The target is an archaeal DUF5678 domain-containing protein: MRCANKYKFLKENGNKVKKMKIEKRFWKDERWAEMHFPELQKRYLGKWIAIVNEKVVAVAEGPETARKVAKEKTGVIQIPVIFVESGQNLY

The starting design is an 80-residue minibinder: QEKRKLKLKIIKKYNTPKGISAEAARKIVKDYYFNIKRLFRDEEDEDIEDALKLLKKAGKSKNPEAMLDRVNQAISLLLQ

Predicted structure:
């Protein structure tokens, strides 16, 4: 029933609601995690982590908890949440 | 802009299944990636490109839950 809720934003203004844009901070933090992945693996293997301003701000057993804790700590909404797995994957 | 919203309406918000194999999850990731790419190929939109980037990263994971979390993130960002 709620698959069409996105269209509420179209009727509010003629301009697109800008919440569809991904912040540059999100990509900066994603890149930081990618560049530091070997170190993150050593510390957080098997855990979910959330990155804000190039720092791990939450460590959790699931992605929703990591996202919630990071949002509560920082007020940031668009947060990279990453499962730290083994291997040489480039995130 | 209105064309983009219509195309997003076709892509249902997806609750990730649990307990699936990595192979099954990767197929879901690939299906979403190519469906979004095909539906929006005529649009130069940073949000579409960002969503495709997230889906591409999801395909590199070995963990089904991580792959599907990335799918949900990409769809959520497009549907906000």
């Amino acid at each position: 029933m709620r698959c069409a809720n996105k269209y509420k934003f179209l009727k509010e203004n003629g301009n697109k609601v800008k919440k569809m844009k991904i912040e540059k901070r999100f990509w900066k933090d994603e890149r930081w995690a990618e560049m530091h992945f070997p170190e993150l693996q050593k510390r957080y293997l098997g855990k979910w982590i959330a990155i804000v301003n190039e720092k791990v701000v939450a460590v959790a057993e699931g992605p929703e908890t990591a996202r919630k804790v990071a949002k509560e700590k920082t007020g940031v909404i668009q947060i990279p949440v990453i499962f730290v797995e083994s291997g040489q994957n480039l995130y | 802009q209105e064309k983009r919203k219509l195309k997003l309406k076709i892509i249902k918000k997806y609750n990730t299944p649990k307990g699936i194999s990595a192979e099954a999850a990767r197929k879901i990731v690939k299906d979403y990636y190519f469906n979004i790419k095909r539906l929006f190929r005529d649009e130069e939109d940073e949000d579409i490109e960002d969503a495709l980037k997230l889906l591409k990263k999801a395909g590199k994971s070995k963990n089904p839950e991580a792959m599907l979390d990335r799918v949900n993130q990409a769809i959520s960002l497009l549907l906000q």

The site on the target includes the helical residues F26, W27, E30 and R67, the strand residues W48, V81 and F83, and loops around I22 and from E85 to Y91. The binder meets it mainly with helices 3 and 4 and the loop between them. All structures and binding outcomes here are computed predictions, not measurements. Each trial makes substitutions in the template, the best design up to that point.

## Trial 1: Position 74

The A74→Y variant's affinity for the target is estimated to be higher than that of the starting design. Alanine, in helix 4, makes no steady contact. Tyrosine lays its ring against target F26 and hydrogen-bonds to target E30, so it probably suits a spot where an aromatic surface borders a carboxylate. The binder also shifts, bringing its D47 against target I22 and W27. This variant becomes the template.

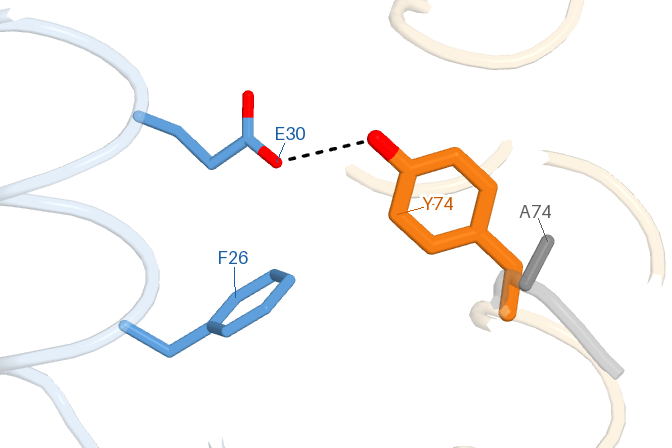
A74→Y with target F26 and E30, the old binder overlaid on the new pose; the old side chain is gray, the new one orange and target residues blue. Only one of the repeated predictions is pictured each time, with dashes for its possible hydrogen bonds; the text follows the consensus of the predictions, so the two can differ.

## Trial 2: Positions 47, 51 and 78

If the binder takes on D47→V + A51→S + L78→R, its engagement with the target will likely be impaired. In helix 3, valine loses the aspartate's packing on target I22 and hydrogen bond to W27, while serine, like alanine, only grazes W27. In helix 4, arginine gives up the leucine's contact with I22. The pose moves, and binder Y74 loses its bond to target E30. No single substitution can be blamed, and the template stays.

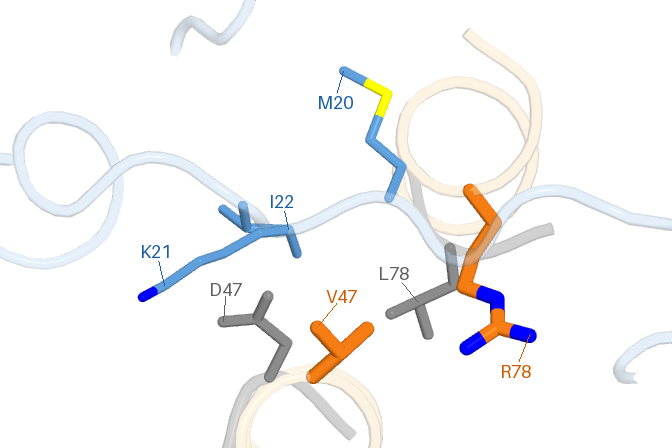
L78→R and D47→V with target M20, K21 and I22, the old binder overlaid on the new pose.

## Trial 3: Position 50

D50→Q seems to enhance predicted affinity. Both side chains pack on target W27 from helix 3, but the longer, neutral glutamine may sit more comfortably against the ring. As the pose adjusts, binder K57 reaches target Y91, and binder Q73 moves its hydrogen bond from the backbone of target I79 to that of V81. The gain may therefore be partly indirect. Q50 joins the template.

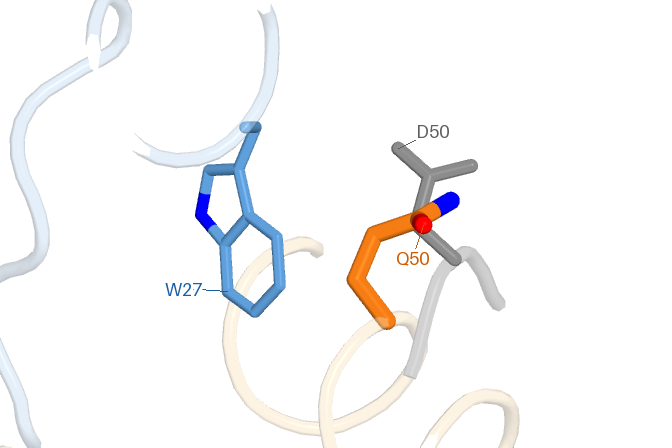
D50→Q with target W27.

## Trial 4: Positions 5 and 6

Judged against the template, the K5→L + L6→V variant's modelled hold on the target is neither firmer nor looser. The new leucine packs on target L10, which lysine did not, and position 6 brushes target E12 as before. An extra hydrophobic contact from helix 1 brings no evident benefit, and the pair is not kept.

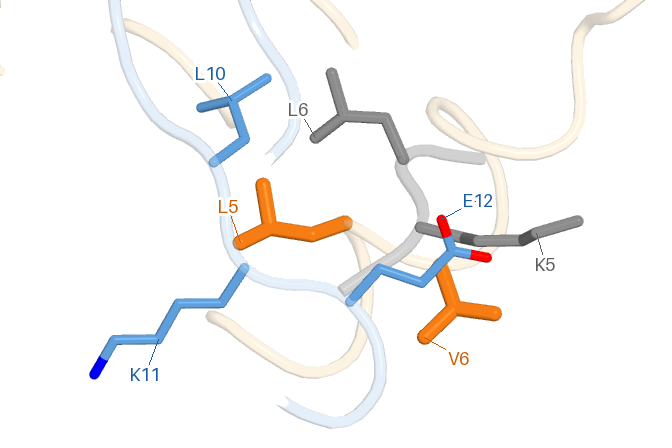
K5→L and L6→V with target L10, K11 and E12, the old binder overlaid on the new pose.

## Trial 5: Position 47

D47→E appears detrimental to predicted binding. The template's aspartate packs on target I22 and W27 and hydrogen-bonds to both, reaching I22 through its backbone. Glutamate, one methylene longer, keeps the I22 contacts, packs on K21 and forms a salt bridge with K19, but lets go of W27. The new ion pair apparently fails to compensate for that loss and the accompanying shift. D47 stays.

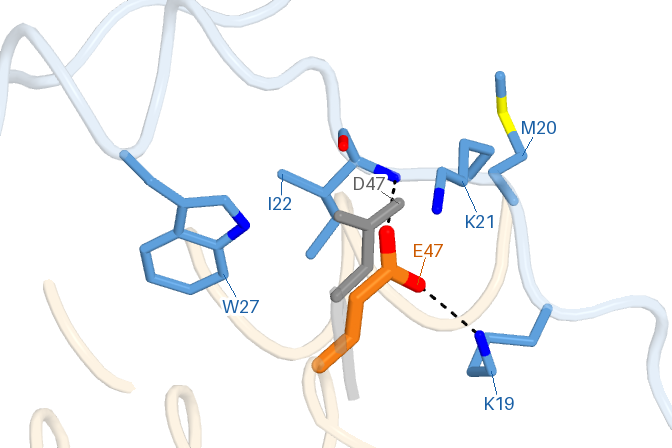
D47→E with target K19, M20, K21, I22 and W27.

## Trial 6: Position 47

With D47→M in place, the binder is predicted to underperform the template by a wide margin. No reliable pose emerges, so the new contacts cannot be read. Methionine lacks the carboxylate that accepts hydrogen bonds from target I22 and W27, a plausible cause. The substitution is dropped.

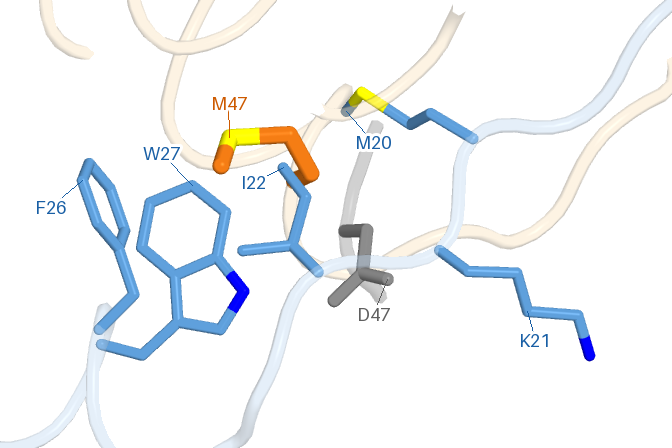
D47→M with target M20, K21, I22, F26 and W27, the variant overlaid on the template's pose.

## Trial 7: Positions 47 and 80

The D47→G + Q80→N variant's affinity is estimated to be lower than the template's. Glycine keeps only a faint touch on target I22 and W27, and tends to destabilize helices. At the binder's C-terminus, asparagine skims target K18 just as glutamine does. The lost aspartate is the likelier cause, though it is not isolated here. Neither substitution is kept.

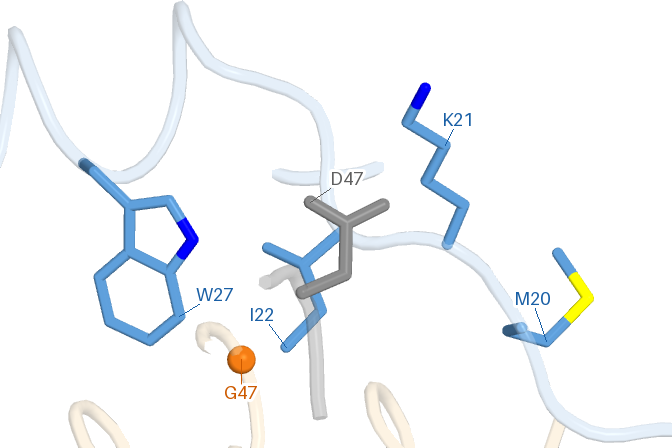
D47→G with target M20, K21, I22 and W27.

## Trial 8: Positions 8, 43 and 60

If the binder takes on L8→E + E43→D + K60→A, its engagement will likely be preserved. Positions 8, in helix 1, and 43, in a loop, have no steady contact before or after. Alanine at the end of helix 3 removes a marginal touch on target N89 and L90, and binder K57 leaves target Y91. These contacts seem dispensable here, but with no gain the template stays.

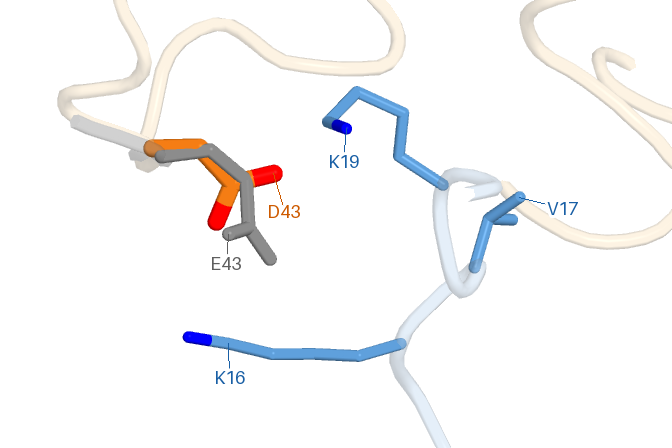
E43→D with target K16, V17 and K19.

## Trial 9: Positions 13, 48 and 73

K13→W + I48→V + Q73→R seems to diminish predicted affinity sharply. The first two positions have little or no contact with the target. In helix 4, arginine still packs on target F26, but bonds to the backbone of I79 instead of V81 and places a positive charge near target R67. Binder R70 also loses its salt bridge to target E30. Charge repulsion is a reasonable suspect, although the other substitutions may contribute. All are discarded.

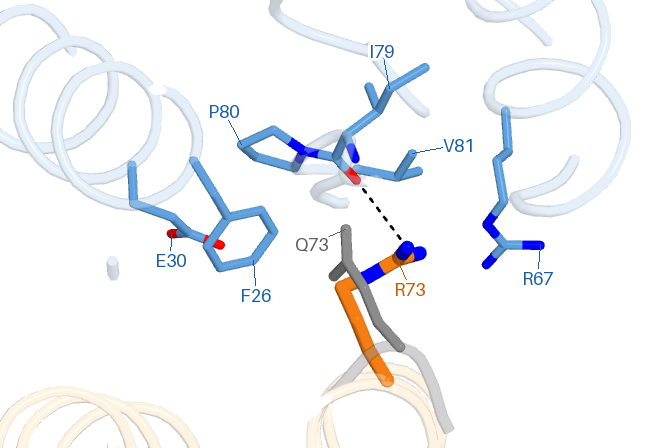
Q73→R with target F26, E30, R67, I79, P80 and V81.

## Trial 10: Positions 65 and 78

Judged against the template, the E65→R + L78→R variant's computed hold is far looser, and its placement is uncertain. At opposite ends of the template's helix 4, E65 packs on target W48 and L78 lightly touches target K18 and M20. Added positive charge may be unwelcome near such target residues as K18 and R67, but no dependable contacts confirm this. The template is unchanged.

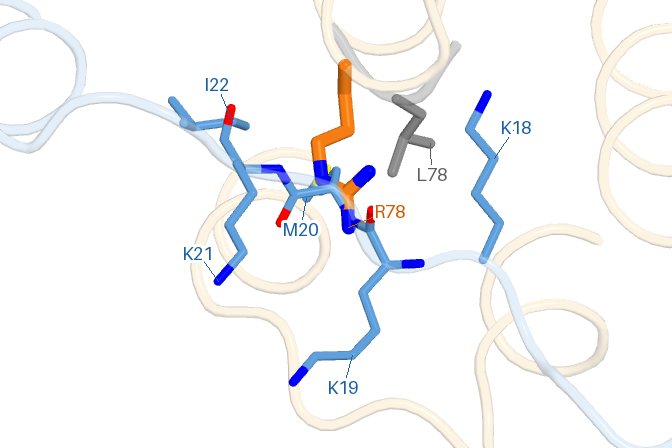
L78→R with target K18, K19, M20, K21 and I22, the variant overlaid on the template's pose.

## Trial 11: Position 78

L78→M appears inconsequential for predicted binding. Methionine loses the leucine's slight contact with target K18 and M20, and the shifted pose trades contacts elsewhere: binder R70, for example, bonds to target Y91 as binder K57 leaves it. Position 78 seems to contribute little directly in this template, and leucine stays.

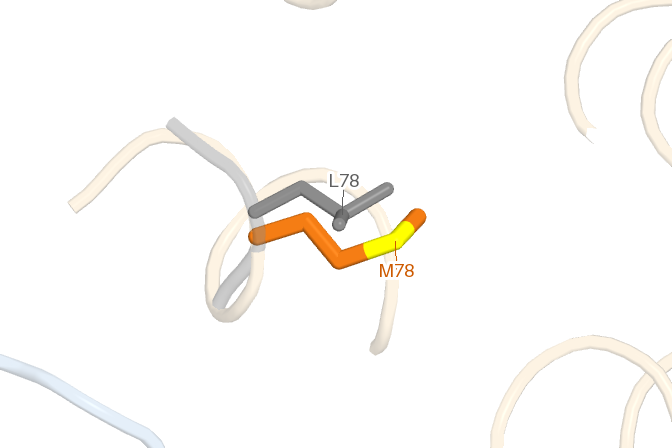
L78→M, the old binder overlaid on the new pose, with no target residue near enough to draw.

## Trial 12: Positions 7, 40 and 74

With K7→L + F40→E + Y74→R in place, the binder is expected to fall far short of the template. The complex cannot be modelled with confidence. K7 has no steady contact to lose, but F40, in helix 2, packs on target V17, and Y74 engages target F26 and E30. Replacing both rings with charged groups plausibly costs packing, even though arginine could in principle pair with E30. The set is rejected.

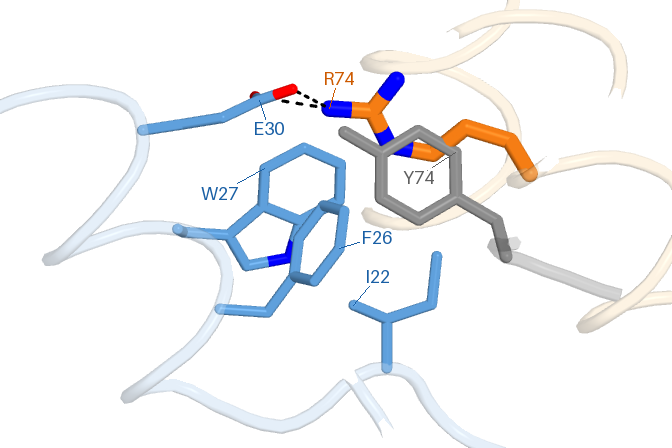
Y74→R with target I22, F26, W27 and E30.

## Trial 13: Position 47

The D47→F variant's affinity is estimated to be much lower than the template's. Phenylalanine still packs on target I22 and W27 but makes neither of the aspartate's hydrogen bonds, and the pose shifts. Together with the methionine result, this suggests that hydrophobic bulk cannot replace a hydrogen-bond acceptor here. D47 is retained.

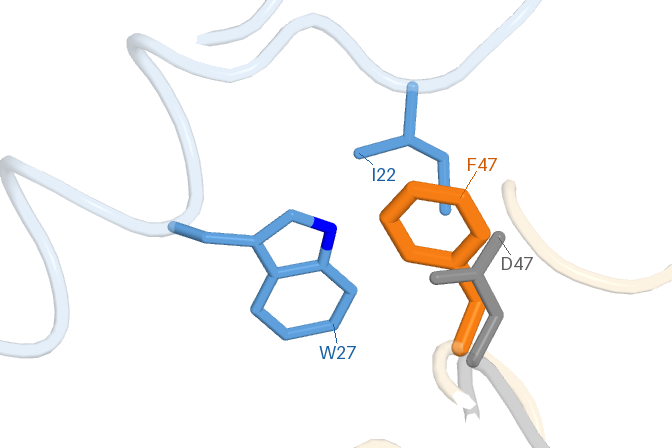
D47→F with target I22 and W27, the old binder overlaid on the new pose.

## Trial 14: Positions 48, 50 and 65

If the binder takes on I48→W + Q50→M + E65→Y, its engagement will likely be impaired. The new tryptophan finds no steady partner, and methionine packs on target W27 as glutamine does. Tyrosine scarcely reaches target W48, against which glutamate packs, and binder D47 loses its packing on target W27. The larger rings thus add no contact, though the cause of the decline is not isolated. The template stands.

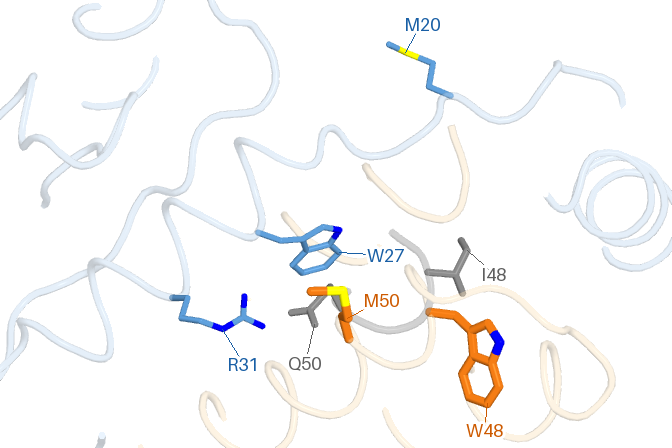
Q50→M and I48→W with target M20, W27 and R31.

## Trial 15: Position 4

R4→E seems to leave predicted affinity intact. Neither side chain has a steady target contact from helix 1, which probably explains why charge reversal is tolerated. A shift lets binder Q73 hydrogen-bond to target R67, without evident gain. R4 stays.

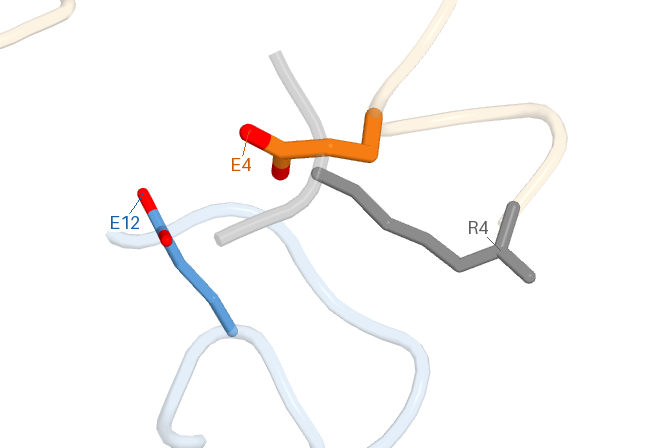
R4→E with target E12, the old binder overlaid on the new pose.

## Trial 16: Positions 28, 32 and 40

Judged against the template, the I28→P + Y32→F + F40→M variant's modelled hold is much looser. The contacts do not explain this: positions 28 and 32 make none that persist, and methionine packs on target V17 as phenylalanine does. All three lie in helix 2, where proline would break a backbone hydrogen bond and may disturb the fold. None is carried forward.

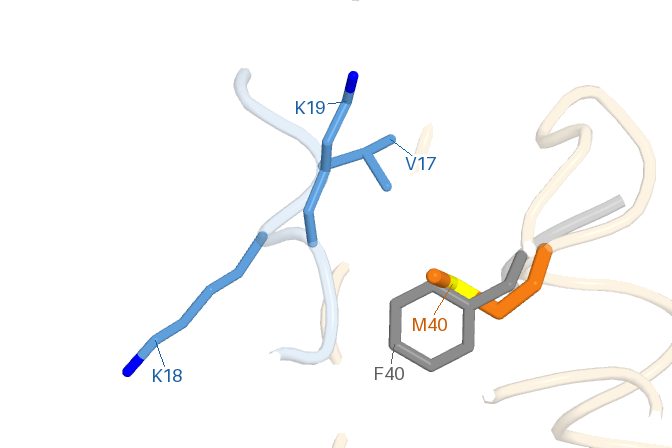
F40→M with target V17, K18 and K19.

## Trial 17: Positions 47, 51 and 54

D47→E + A51→I + L54→A appears beneficial to predicted binding. Along helix 3, glutamate again keeps target I22 and releases W27. This time isoleucine packs on both, where alanine only grazed W27, and binder Q50 gains a hydrogen bond to W27. Alanine at 54 gives up packing on target W27 and E30, while binder Y74 now packs on E30.

D47→E alone was unfavorable in trial 5, so its companions seem to make the difference, perhaps by covering W27 in another way. Their separate shares are unknown. All three enter the template.

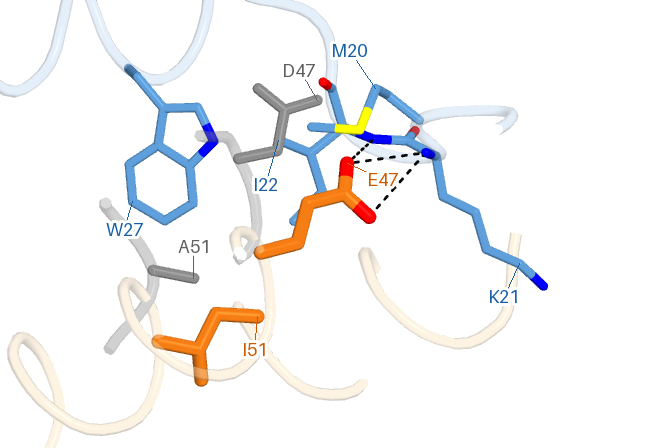
D47→E and A51→I with target M20, K21, I22 and W27.

## Trial 18: Positions 21 and 22

With S21→D + A22→E in place, the binder is predicted to outbind the template. Neither position, at the entrance to helix 2, has a steady target contact before or after, so direct contacts offer no explanation. Acidic residues often stabilize the start of a helix, and may also complement this lysine-rich target. In the shifted pose, binder E46 packs on target M20, and binder K57 packs on target Y91 and bonds to its backbone. Both substitutions are kept.

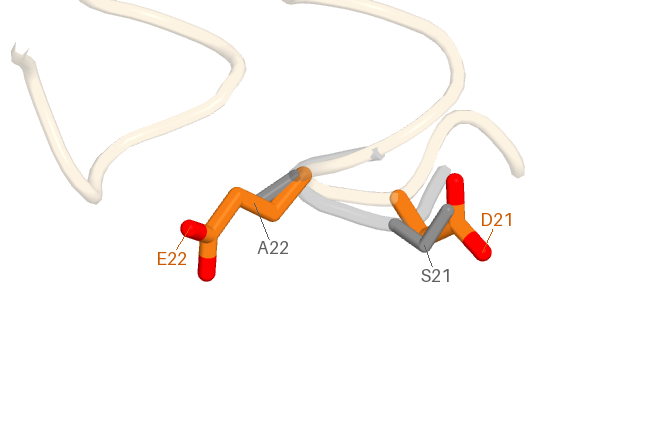
S21→D and A22→E, with no target residue near enough to draw.

## What the target wants

The best design carries S21→D + A22→E + D47→E + D50→Q + A51→I + L54→A + A74→Y. It has a confidently modelled interface and is predicted to bind far better than the starting design.

Its sequence is: QEKRKLKLKIIKKYNTPKGIDEEAARKIVKDYYFNIKRLFRDEEDEEIEQILKALKKAGKSKNPEAMLDRVNQYISLLLQ

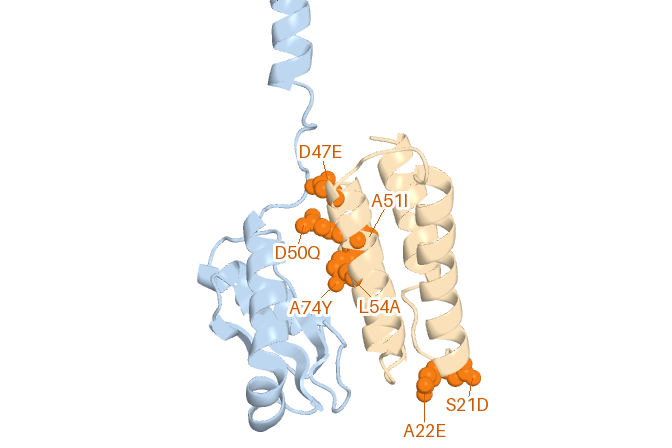
The whole final complex, with the target pale blue, the binder pale orange and side chains that differ from the start as orange spheres.

The predictions favor covering the target's I22, F26 and W27 with a mixture of packing and hydrogen bonds. Binder position 74 does well with tyrosine, whose ring meets the aromatic residues while its hydroxyl reaches target E30. Position 50 prefers glutamine to aspartate beside W27. Position 47 favors a carboxylate that bonds to the I22 backbone: aspartate, or glutamate when accompanied by isoleucine at 51 and alanine at 54. Neutral glutamine at 73 fits between target F26, R67 and V81.

The rest of the modelled interface includes binder K57 and D69, which form salt bridges with target E34 and R67, and binder residues 61–66, which meet target E85, F83 and W48. Most of these positions are not varied, so their preferences remain open.

The predictions argue against nonpolar side chains at 47. Less certainly, because the substitutions come in groups, they disfavor arginine at 65, 73, 74 or 78 and proline within helix 2. Substitutions at positions 4, 5, 6 and 8 of helix 1 make little predicted difference, whereas the acidic pair at 21 and 22 is favored without any steady contact of its own.